Scientist: The target is a DUF551 domain-containing protein from Clostridia.

Target sequence: MDRLTIPDVPIEGGMRRPVVDVMAVREEAMTIYWALKKYEDTGLTPEEIREIDRLFAEKCGCSGWIPVEKRLPEKTGDYWVAMRHLDGNITTEKMFWRPEWPHEDAWKEVVVAWQPYYCPEPFNPQNKD

Starting binder: NNSYLMYKHYVTVTDKNGQRMPMSVELPEELADSDEAMRKAVRKHFPDGEYTIVHREIVRKKQ

Predicted starting complex, target first:
């Protein structure tokens, strides 16, 4: 999609807003109006669009597994982990992590990859709202 | 010359509430296969914990 507006210019410490040419805007008034109407007809605000885009990227991330070498979990809690066993098998297990846990070396040796522990909301067939 | 062997075990421990976490336990070579020594080490942090060995390695130490 081609831009109708001039983007802000990055500067040291922030952004500089462009100077708007009123005559150029006047010449493109109907083009701008119908473009804005198309956006408004979606029923979504720019903030809502950014949130949907963020959630989509989060759900569409690769396999959902985070290799332990890339990073460790930042929050205390349970996680789904890909656990390495003596026989070379890898299984999906529930495992607890705590950032101050003194056995970080054990986590890195036992766990190949991890992901957030999701639990769906309870099923409610009577919900009409 | 002045070295000895230790066995570093990587285990998972399950506490009484079913919460599971990994830990490491170093044991001297003569106790490397001792369930009693392992349970003593695990119970130091998890009094009622059950353990499962995932992996172990041999570590050379200086005296």
């Amino acid at each position: 999609m081609d831009r109708l507006t001039i983007p802000d210019v990055p500067i040291e410490g922030g952004m500089r807003r462009p100077v708007v040419d009123v005559m150029a805007v006047r010449e493109e008034a109907m083009t701008i109006y119908w473009a804005l109407k198309k956006y408004e007809d979606t029923g979504l605000t720019p903030e809502e669009i950014r949130e949907i885009d963020r959630l989509f990227a989060e759900k569409c991330g690769c396999s959902g597994w985070i290799p332990v070498e890339k990073r460790l979990p930042e929050k205390t809690g349970d996680y789904w982990v890909a656990m390495r066993h003596l026989d070379g098998n890898i299984t999906t297990e529930k495992m607890f992590w705590r950032p101050e846990w003194p056995h970080e070396d054990a986590w890195k040796e036992v766990v190949v990859a991890w992901q957030p522990y999701y639990c769906p909301e309870p099923f409610n067939p009577q919900n009409k709202d | 010359n002045n070295s000895y062997l230790m066995y570093k075990h990587y285990v998972t421990v399950t506490d009484k509430n079913g919460q599971r976490m990994p830990m490491s336990v170093e044991l001297p070579e003569e106790l490397a296969d001792s369930d009693e020594a392992m349970r003593k080490a695990v119970r130091k942090h998890f009094p009622d914990g059950e353990y499962t060995i995932v992996h172990r390695e041999i570590v050379r130490k200086k005296q």

Colleague: Every structure and binding outcome here is predicted from modeled complexes, not measured.

Scientist: The first step makes binder mutations Y10V and Q19N. Tyr10 rests on the target's Ala106 and Glu109, Gln19 on its Phe96. Is predicted binding diminished?

Colleague: No, it is about the same. Val10 keeps both partners and adds target Val110, while Asn19 still meets Phe96, so shorter side chains seem adequate here. The starting binder remains the template, our best design so far.

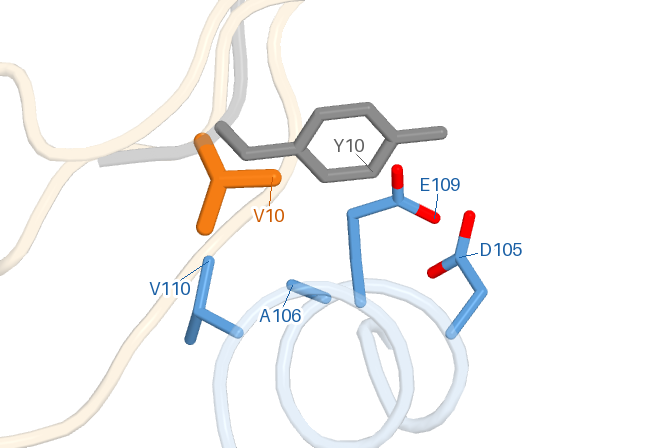
Y10V beside target Ala106, Glu109 and Val110, with the old side chain gray, the new orange and target residues blue. The close-ups each come from a single predicted structure, whose polar contacts are dashed; a bond that most other predictions lack is treated as absent in the text.

Scientist: Next, S24N and H55Q. Ser24 hydrogen-bonds through backbone to target His103, and His55 bonds to and leans on Glu109. How would you classify the predicted effect?

Colleague: Detrimental. No reliable binding arrangement emerges, so I cannot tell which mutation is responsible.

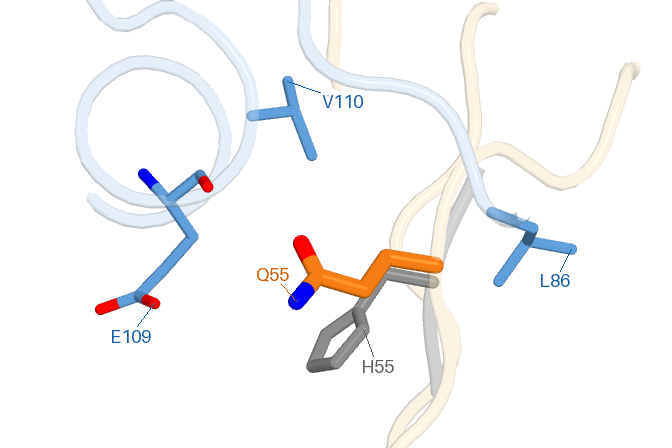
H55Q with target Leu86, Glu109 and Val110.

Scientist: Take R20Q and P22F. Arg20 has a salt bridge to target Glu93 and a backbone bond to Phe96; Pro22 nestles against Met95, Ala106, Trp107 and Val110. Would this variant outcompete the template?

Colleague: Plausibly not; they are predicted to be evenly matched. Gln20 keeps the backbone bond but trades the bridge for a hydrogen bond to target Lys94's backbone. Phe22 reaches further, to Met83 and Val111. Gains and losses may cancel, and the template stays.

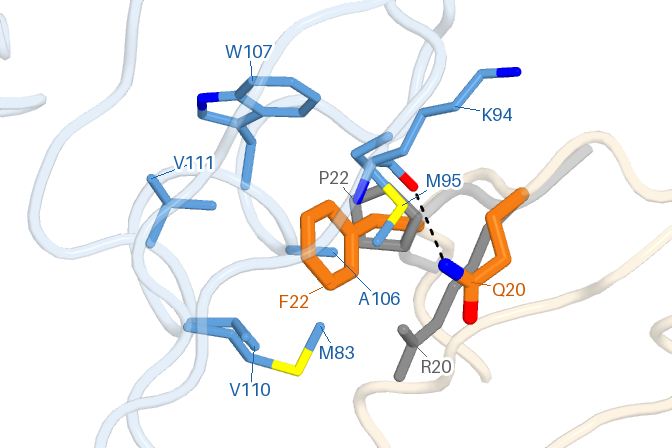
P22F and R20Q with target Met83, Lys94, Met95 and Trp107.

Scientist: Now M21F and I53E. Met21 lies against target Phe96 and Trp101; Ile53 has no lasting partner. Favourable or unfavourable?

Colleague: Unfavourable, by prediction, with no convincing complex. A rigid ring may fit poorly among those aromatics, or glutamate may unsettle the binder's third strand.

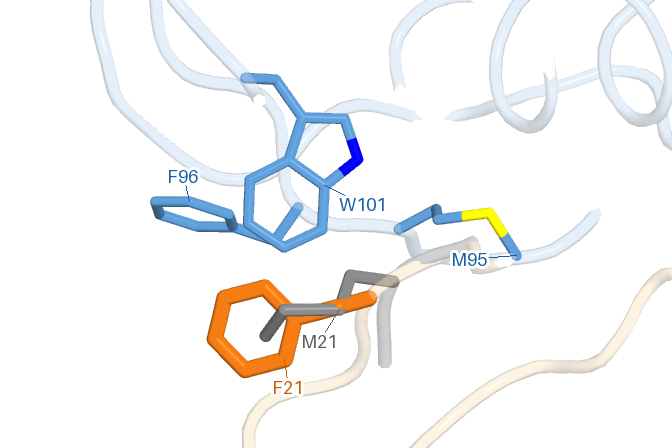
M21F with target Met95, Phe96 and Trp101.

Scientist: What about F46M and V54I? Phe46, in a loop, touches target Trp101; Val54 touches Met83 and Val110. How is the computed favourability of binding affected?

Colleague: It goes up, and this becomes the template. Ile54 keeps the same partners, while Met46 only grazes target Arg98 and His103. Better hydrophobic filling or a more flexible side chain could help, but the contacts show no clear cause.

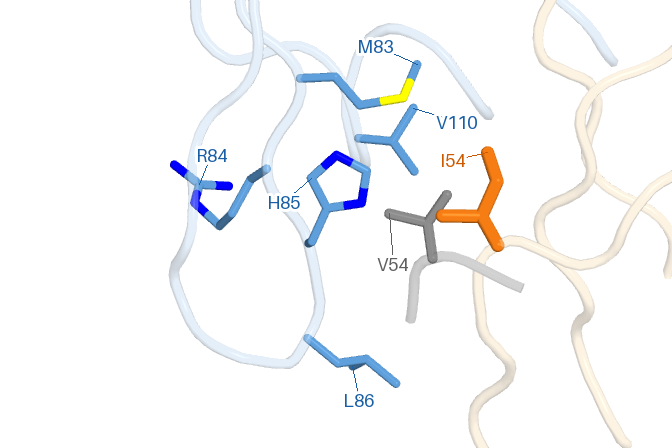
V54I with target Met83, His85 and Val110.

Scientist: Then P22L and H45L. Pro22 sits in the target's hydrophobic patch around Met95 and Trp107; His45, on the binder's helix, touches target Pro102. Is binding predicted to be better?

Colleague: Yes, far better, and both mutations carry forward. Leu22 gives up target Ala106 but reaches Met83, and Leu45 covers Trp101 as well as Pro102. Burying more nonpolar surface probably helps, though neither leucine can take sole credit.

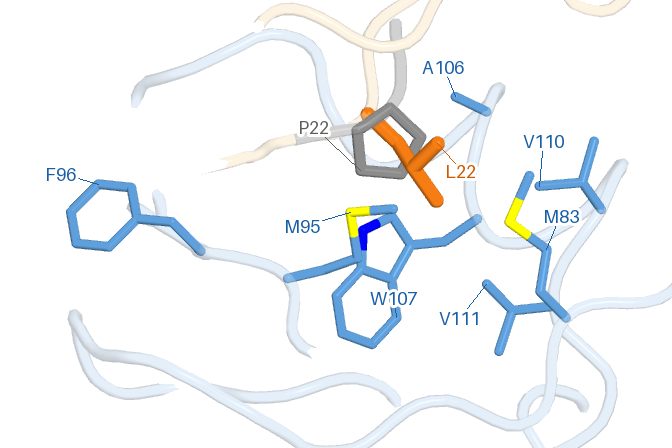
P22L with target Met83, Met95, Trp107 and Val110.

Scientist: Consider H55R and E57Y. His55 contacts target Leu86 and hydrogen-bonds to Glu109; the binder's Glu57 sits close to that same negative charge. Is modelled binding diminished?

Colleague: No, it is enhanced, so both join the template. Arg55 forms a salt bridge with target Glu109, bonds to Arg84's backbone and retains Leu86. Tyr57 lies against Glu109 and hydrogen-bonds to it. Replacing repulsion with attraction is the likely benefit.

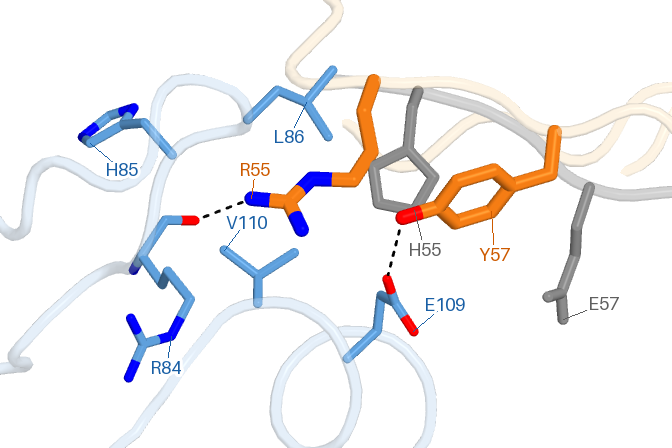
H55R and E57Y with target Arg84, Leu86 and Glu109.

Scientist: Next come A32P and M46L. Ala32 has no regular target contact, and Met46 now rests on target Trp101. Enhancing, neutral or detrimental?

Colleague: Strongly detrimental in the prediction. Leu46 still touches Trp101, but the binder shifts, parting its Val13 from target Trp101 and its Met21 from Arg98. Either leucine's branching or proline's stiffness might be responsible.

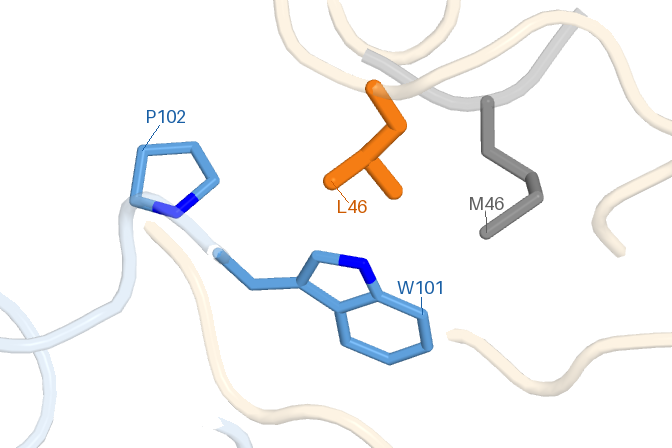
M46L with target Trp101 and Pro102, the old binder overlaid on the new pose.

Scientist: Suppose M46L comes with V59I instead. Met46 touches target Trp101, and Val59 has no steady partner. Would that outcompete the template?

Colleague: No, it is predicted to lose heavily. Ile59 finds no partner either, the binder shifts again, and those same Val13 and Met21 contacts vanish. That points toward Leu46, without isolating it.

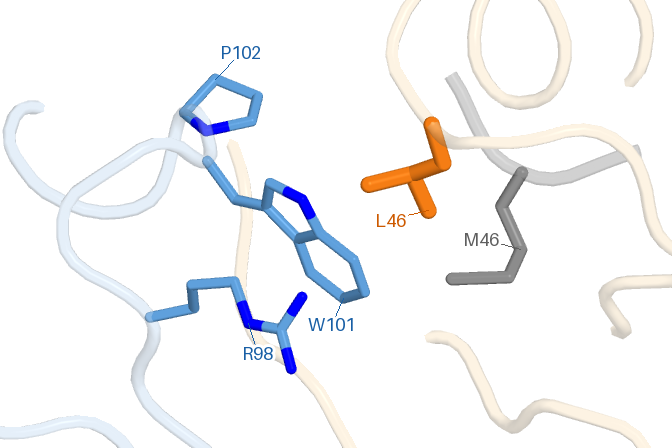
M46L with target Arg98, Trp101 and Pro102.

Scientist: Now M46I and R55I, replacing the methionine on target Trp101 and the arginine holding Arg84, Leu86 and Glu109. Is that favourable?

Colleague: It is predicted to be very unfavourable. Ile46 keeps Trp101, but Ile55 loses all steady contact and the binder moves. Isoleucine offers neither arginine's charge nor its hydrogen bonds, which probably contributes.

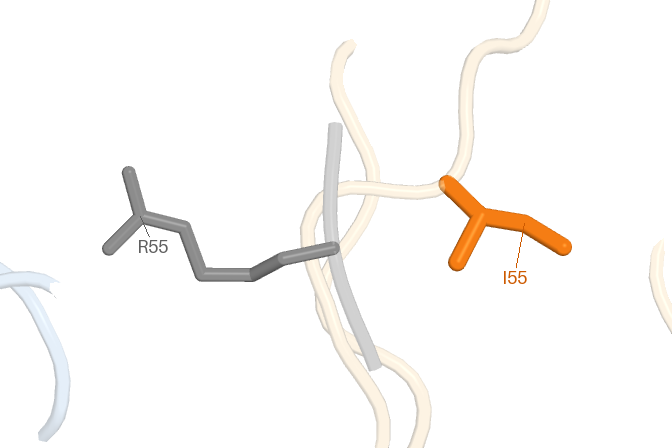
R55I, with the old binder overlaid on the new pose and no target residue near enough to draw.

Scientist: Take R20F and L22Q. Arg20 pairs with target Glu93 and contacts Met95 and Phe96; Leu22 fits against Met83, Met95 and Trp107. What happens to computed favourability?

Colleague: It drops sharply, and no dependable pose is found. Presumably a polar amide suits that oily patch poorly, and phenylalanine cannot supply the salt bridge.

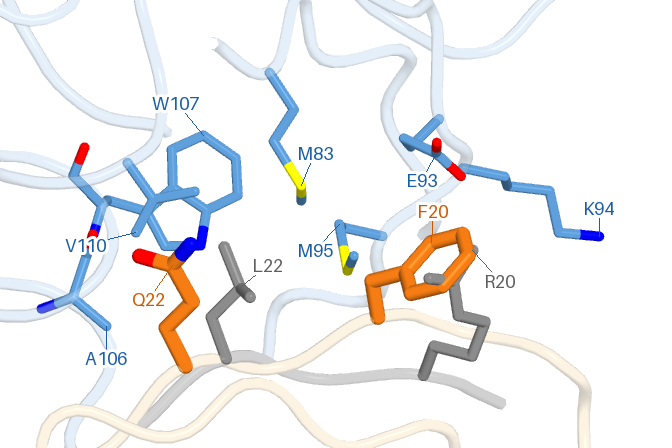
L22Q and R20F overlaid on the earlier design's pose, with target Met83, Glu93, Met95 and Trp107.

Scientist: And K8R with L22I? Lys8 forms a salt bridge with target Asp105, while Leu22 occupies the hydrophobic patch. Does the binder bind better?

Colleague: No, the prediction is far worse. Arg8 keeps the charge but loses the bridge, whereas Ile22 retains leucine's partners and adds target Ala106 and Val110. The lost bridge may matter, or branching next to the backbone may alter the fit.

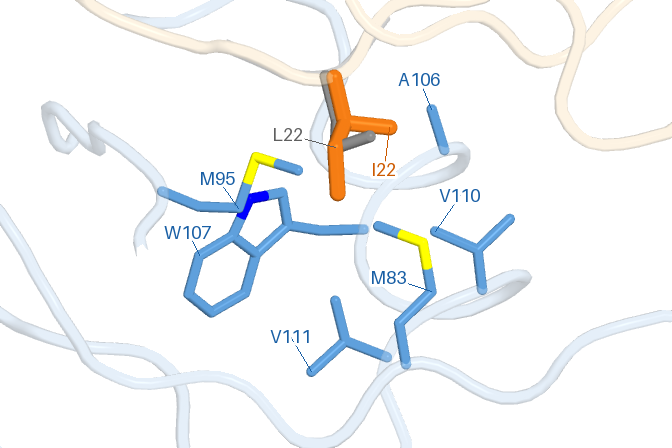
L22I with target Met83, Met95, Ala106, Trp107 and Val110.

Scientist: Next, Y10W and V13L. Tyr10 now spans target Asp105, Ala106, Glu109 and Val110; Val13 touches Trp101. Is predicted binding diminished?

Colleague: Yes, greatly. Trp10 loses Asp105, Leu13 loses Trp101, and the binder's Met21 leaves target Arg98 and His103. The larger side chains may disturb how the binder's strands sit.

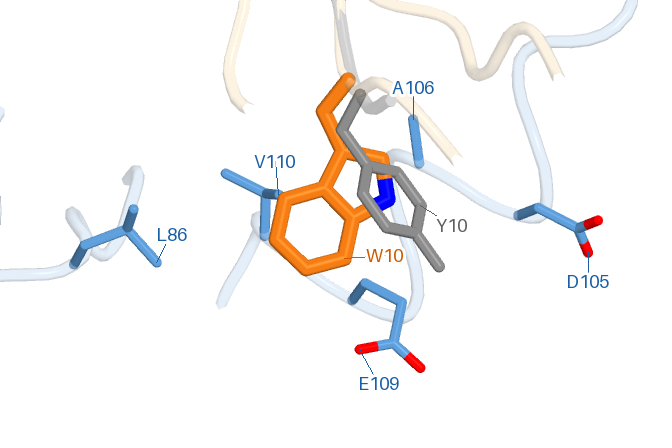
Y10W with target Asp105, Ala106, Glu109 and Val110.

Scientist: How would you classify Q19N with I54Y? Gln19 rests on target Phe96, and Ile54 now only brushes Val110.

Colleague: Detrimental, as modelled. Asn19 keeps Phe96. Tyr54 meets target Met83, His85 and Val110, and hydrogen-bonds to His85 and Arg84's backbone, although the binder's Tyr10 loses Asp105. These contacts do not readily explain the decline. Q19N appeared in a neutral pair earlier, so I suspect tyrosine's bulk.

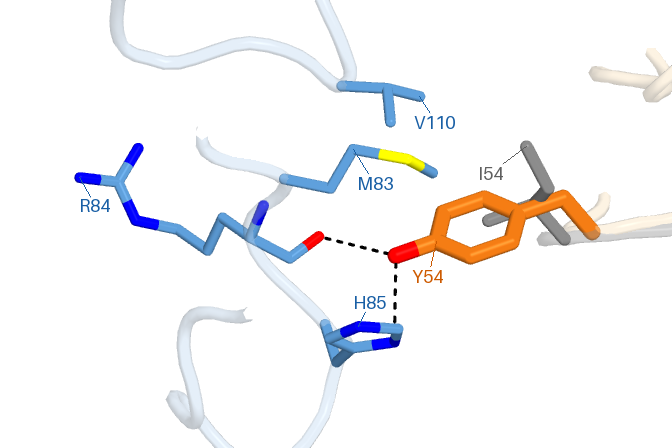
I54Y with target Met83, Arg84, His85 and Val110.

Scientist: Now K8T and M46F, changing the lysine paired with target Asp105 and the methionine on Trp101. Would this outcompete the template?

Colleague: No, it is expected to lose badly. Thr8, short and uncharged, makes no lasting contact. Phe46 touches Trp101, but the binder's Val13 no longer does. Both the missing bridge and the return to phenylalanine could count.

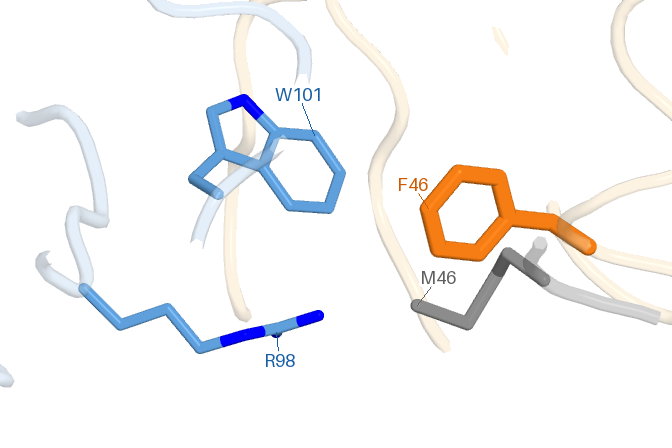
M46F with target Arg98 and Trp101.

Scientist: Consider M21Q and S24L. Met21 now contacts target Phe96, Arg98, Trp101 and His103; Ser24 hydrogen-bonds to Asp105. Favourable or unfavourable?

Colleague: Markedly unfavourable, by prediction. Gln21 keeps Phe96 and bonds to His103 but abandons Arg98 and Trp101. Leu24 merely skims Asp105 and Ala106, and the binder's Lys8 loses its bridge. Each site seems to get the wrong polarity.

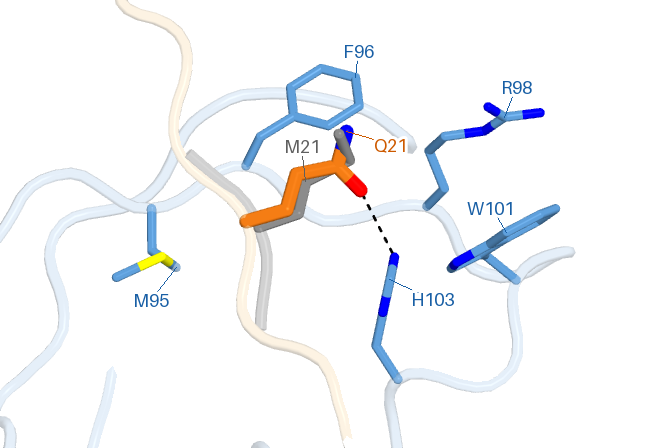
M21Q with target Phe96, Arg98, Trp101 and His103.

Scientist: Then Y10F and R20L. Tyr10 lies along the target's helix at Ala106 and Glu109, and Arg20 pairs with Glu93. How does computed favourability change?

Colleague: It falls steeply. Phe10 keeps all of tyrosine's partners; Leu20 keeps target Met95 and the Phe96 backbone bond, but not the bridge. Yet the earlier Gln20 variant did without that bridge, so losing polarity here, or tyrosine's hydroxyl, may matter too.

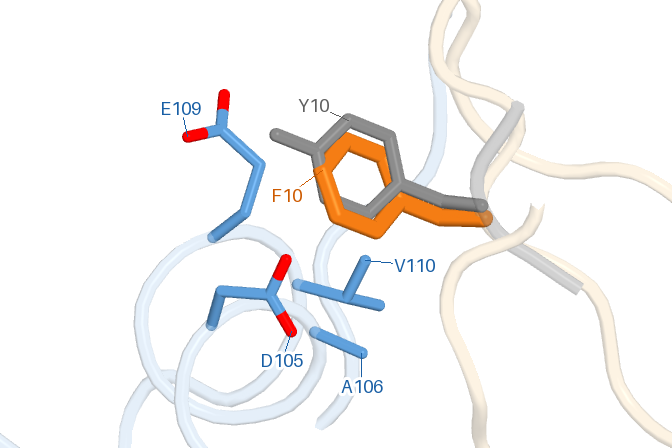
Y10F with target Asp105, Ala106, Glu109 and Val110.

Scientist: Take Y10K and M21I. Tyr10 covers that target helix, and Met21 reaches Phe96, Arg98, Trp101 and His103. Is predicted binding better?

Colleague: No, far worse. Lys10 gains a salt bridge to target Glu109 but loses Asp105 and Ala106, and Ile21 misses Arg98. The new charge pair apparently cannot make up for the reduced packing.

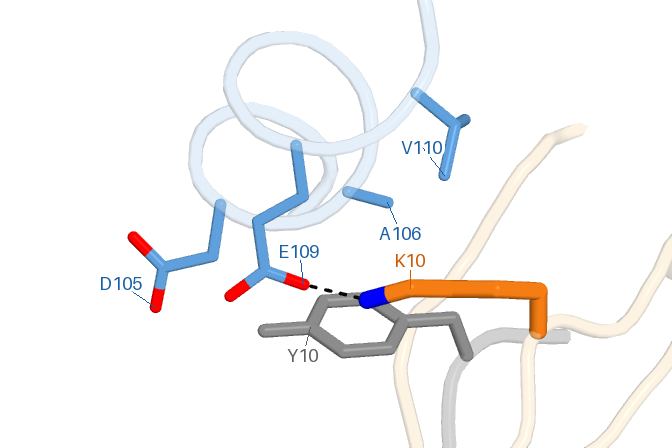
Y10K with target Asp105, Ala106, Glu109 and Val110.

Scientist: Which design is best overall?

Colleague: The template carrying P22L, H45L, F46M, V54I, H55R and E57Y. It has a confidently modelled interface and is predicted to bind far better than the starting binder.

Final sequence: NNSYLMYKHYVTVTDKNGQRMLMSVELPEELADSDEAMRKAVRKLMPDGEYTIIRRYIVRKKQ

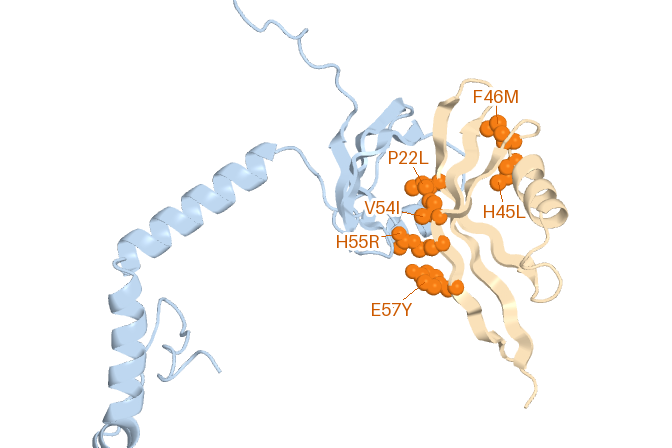
The final complex, with the target pale blue, the binder pale orange and side chains differing from the start as orange spheres.

Scientist: So what does this target want?

Colleague: The predictions favor a binder strand that bonds to the backbone of target Phe96 and presents hydrophobic side chains: Leu22 toward Met83, Met95 and Trp107, and flexible Met21 toward Phe96 and Trp101. The binder's Val13, Leu45 and Met46 also surround that tryptophan, and its Tyr10 covers target Ala106 and Val110.

The target's acids appear to want positive or hydrogen-bonding partners: binder Arg20 for Glu93, Lys8 and Ser24 for Asp105, and Arg55 and Tyr57 for Glu109.

The predictions argue against an acid beside target Glu109, nonpolar replacements for those polar partners, glutamine at binder positions 21 or 22, and branched or aromatic replacements for Met46. Because mutations come in pairs, each individual preference is an inference, and extra contacts alone do not guarantee better predicted binding.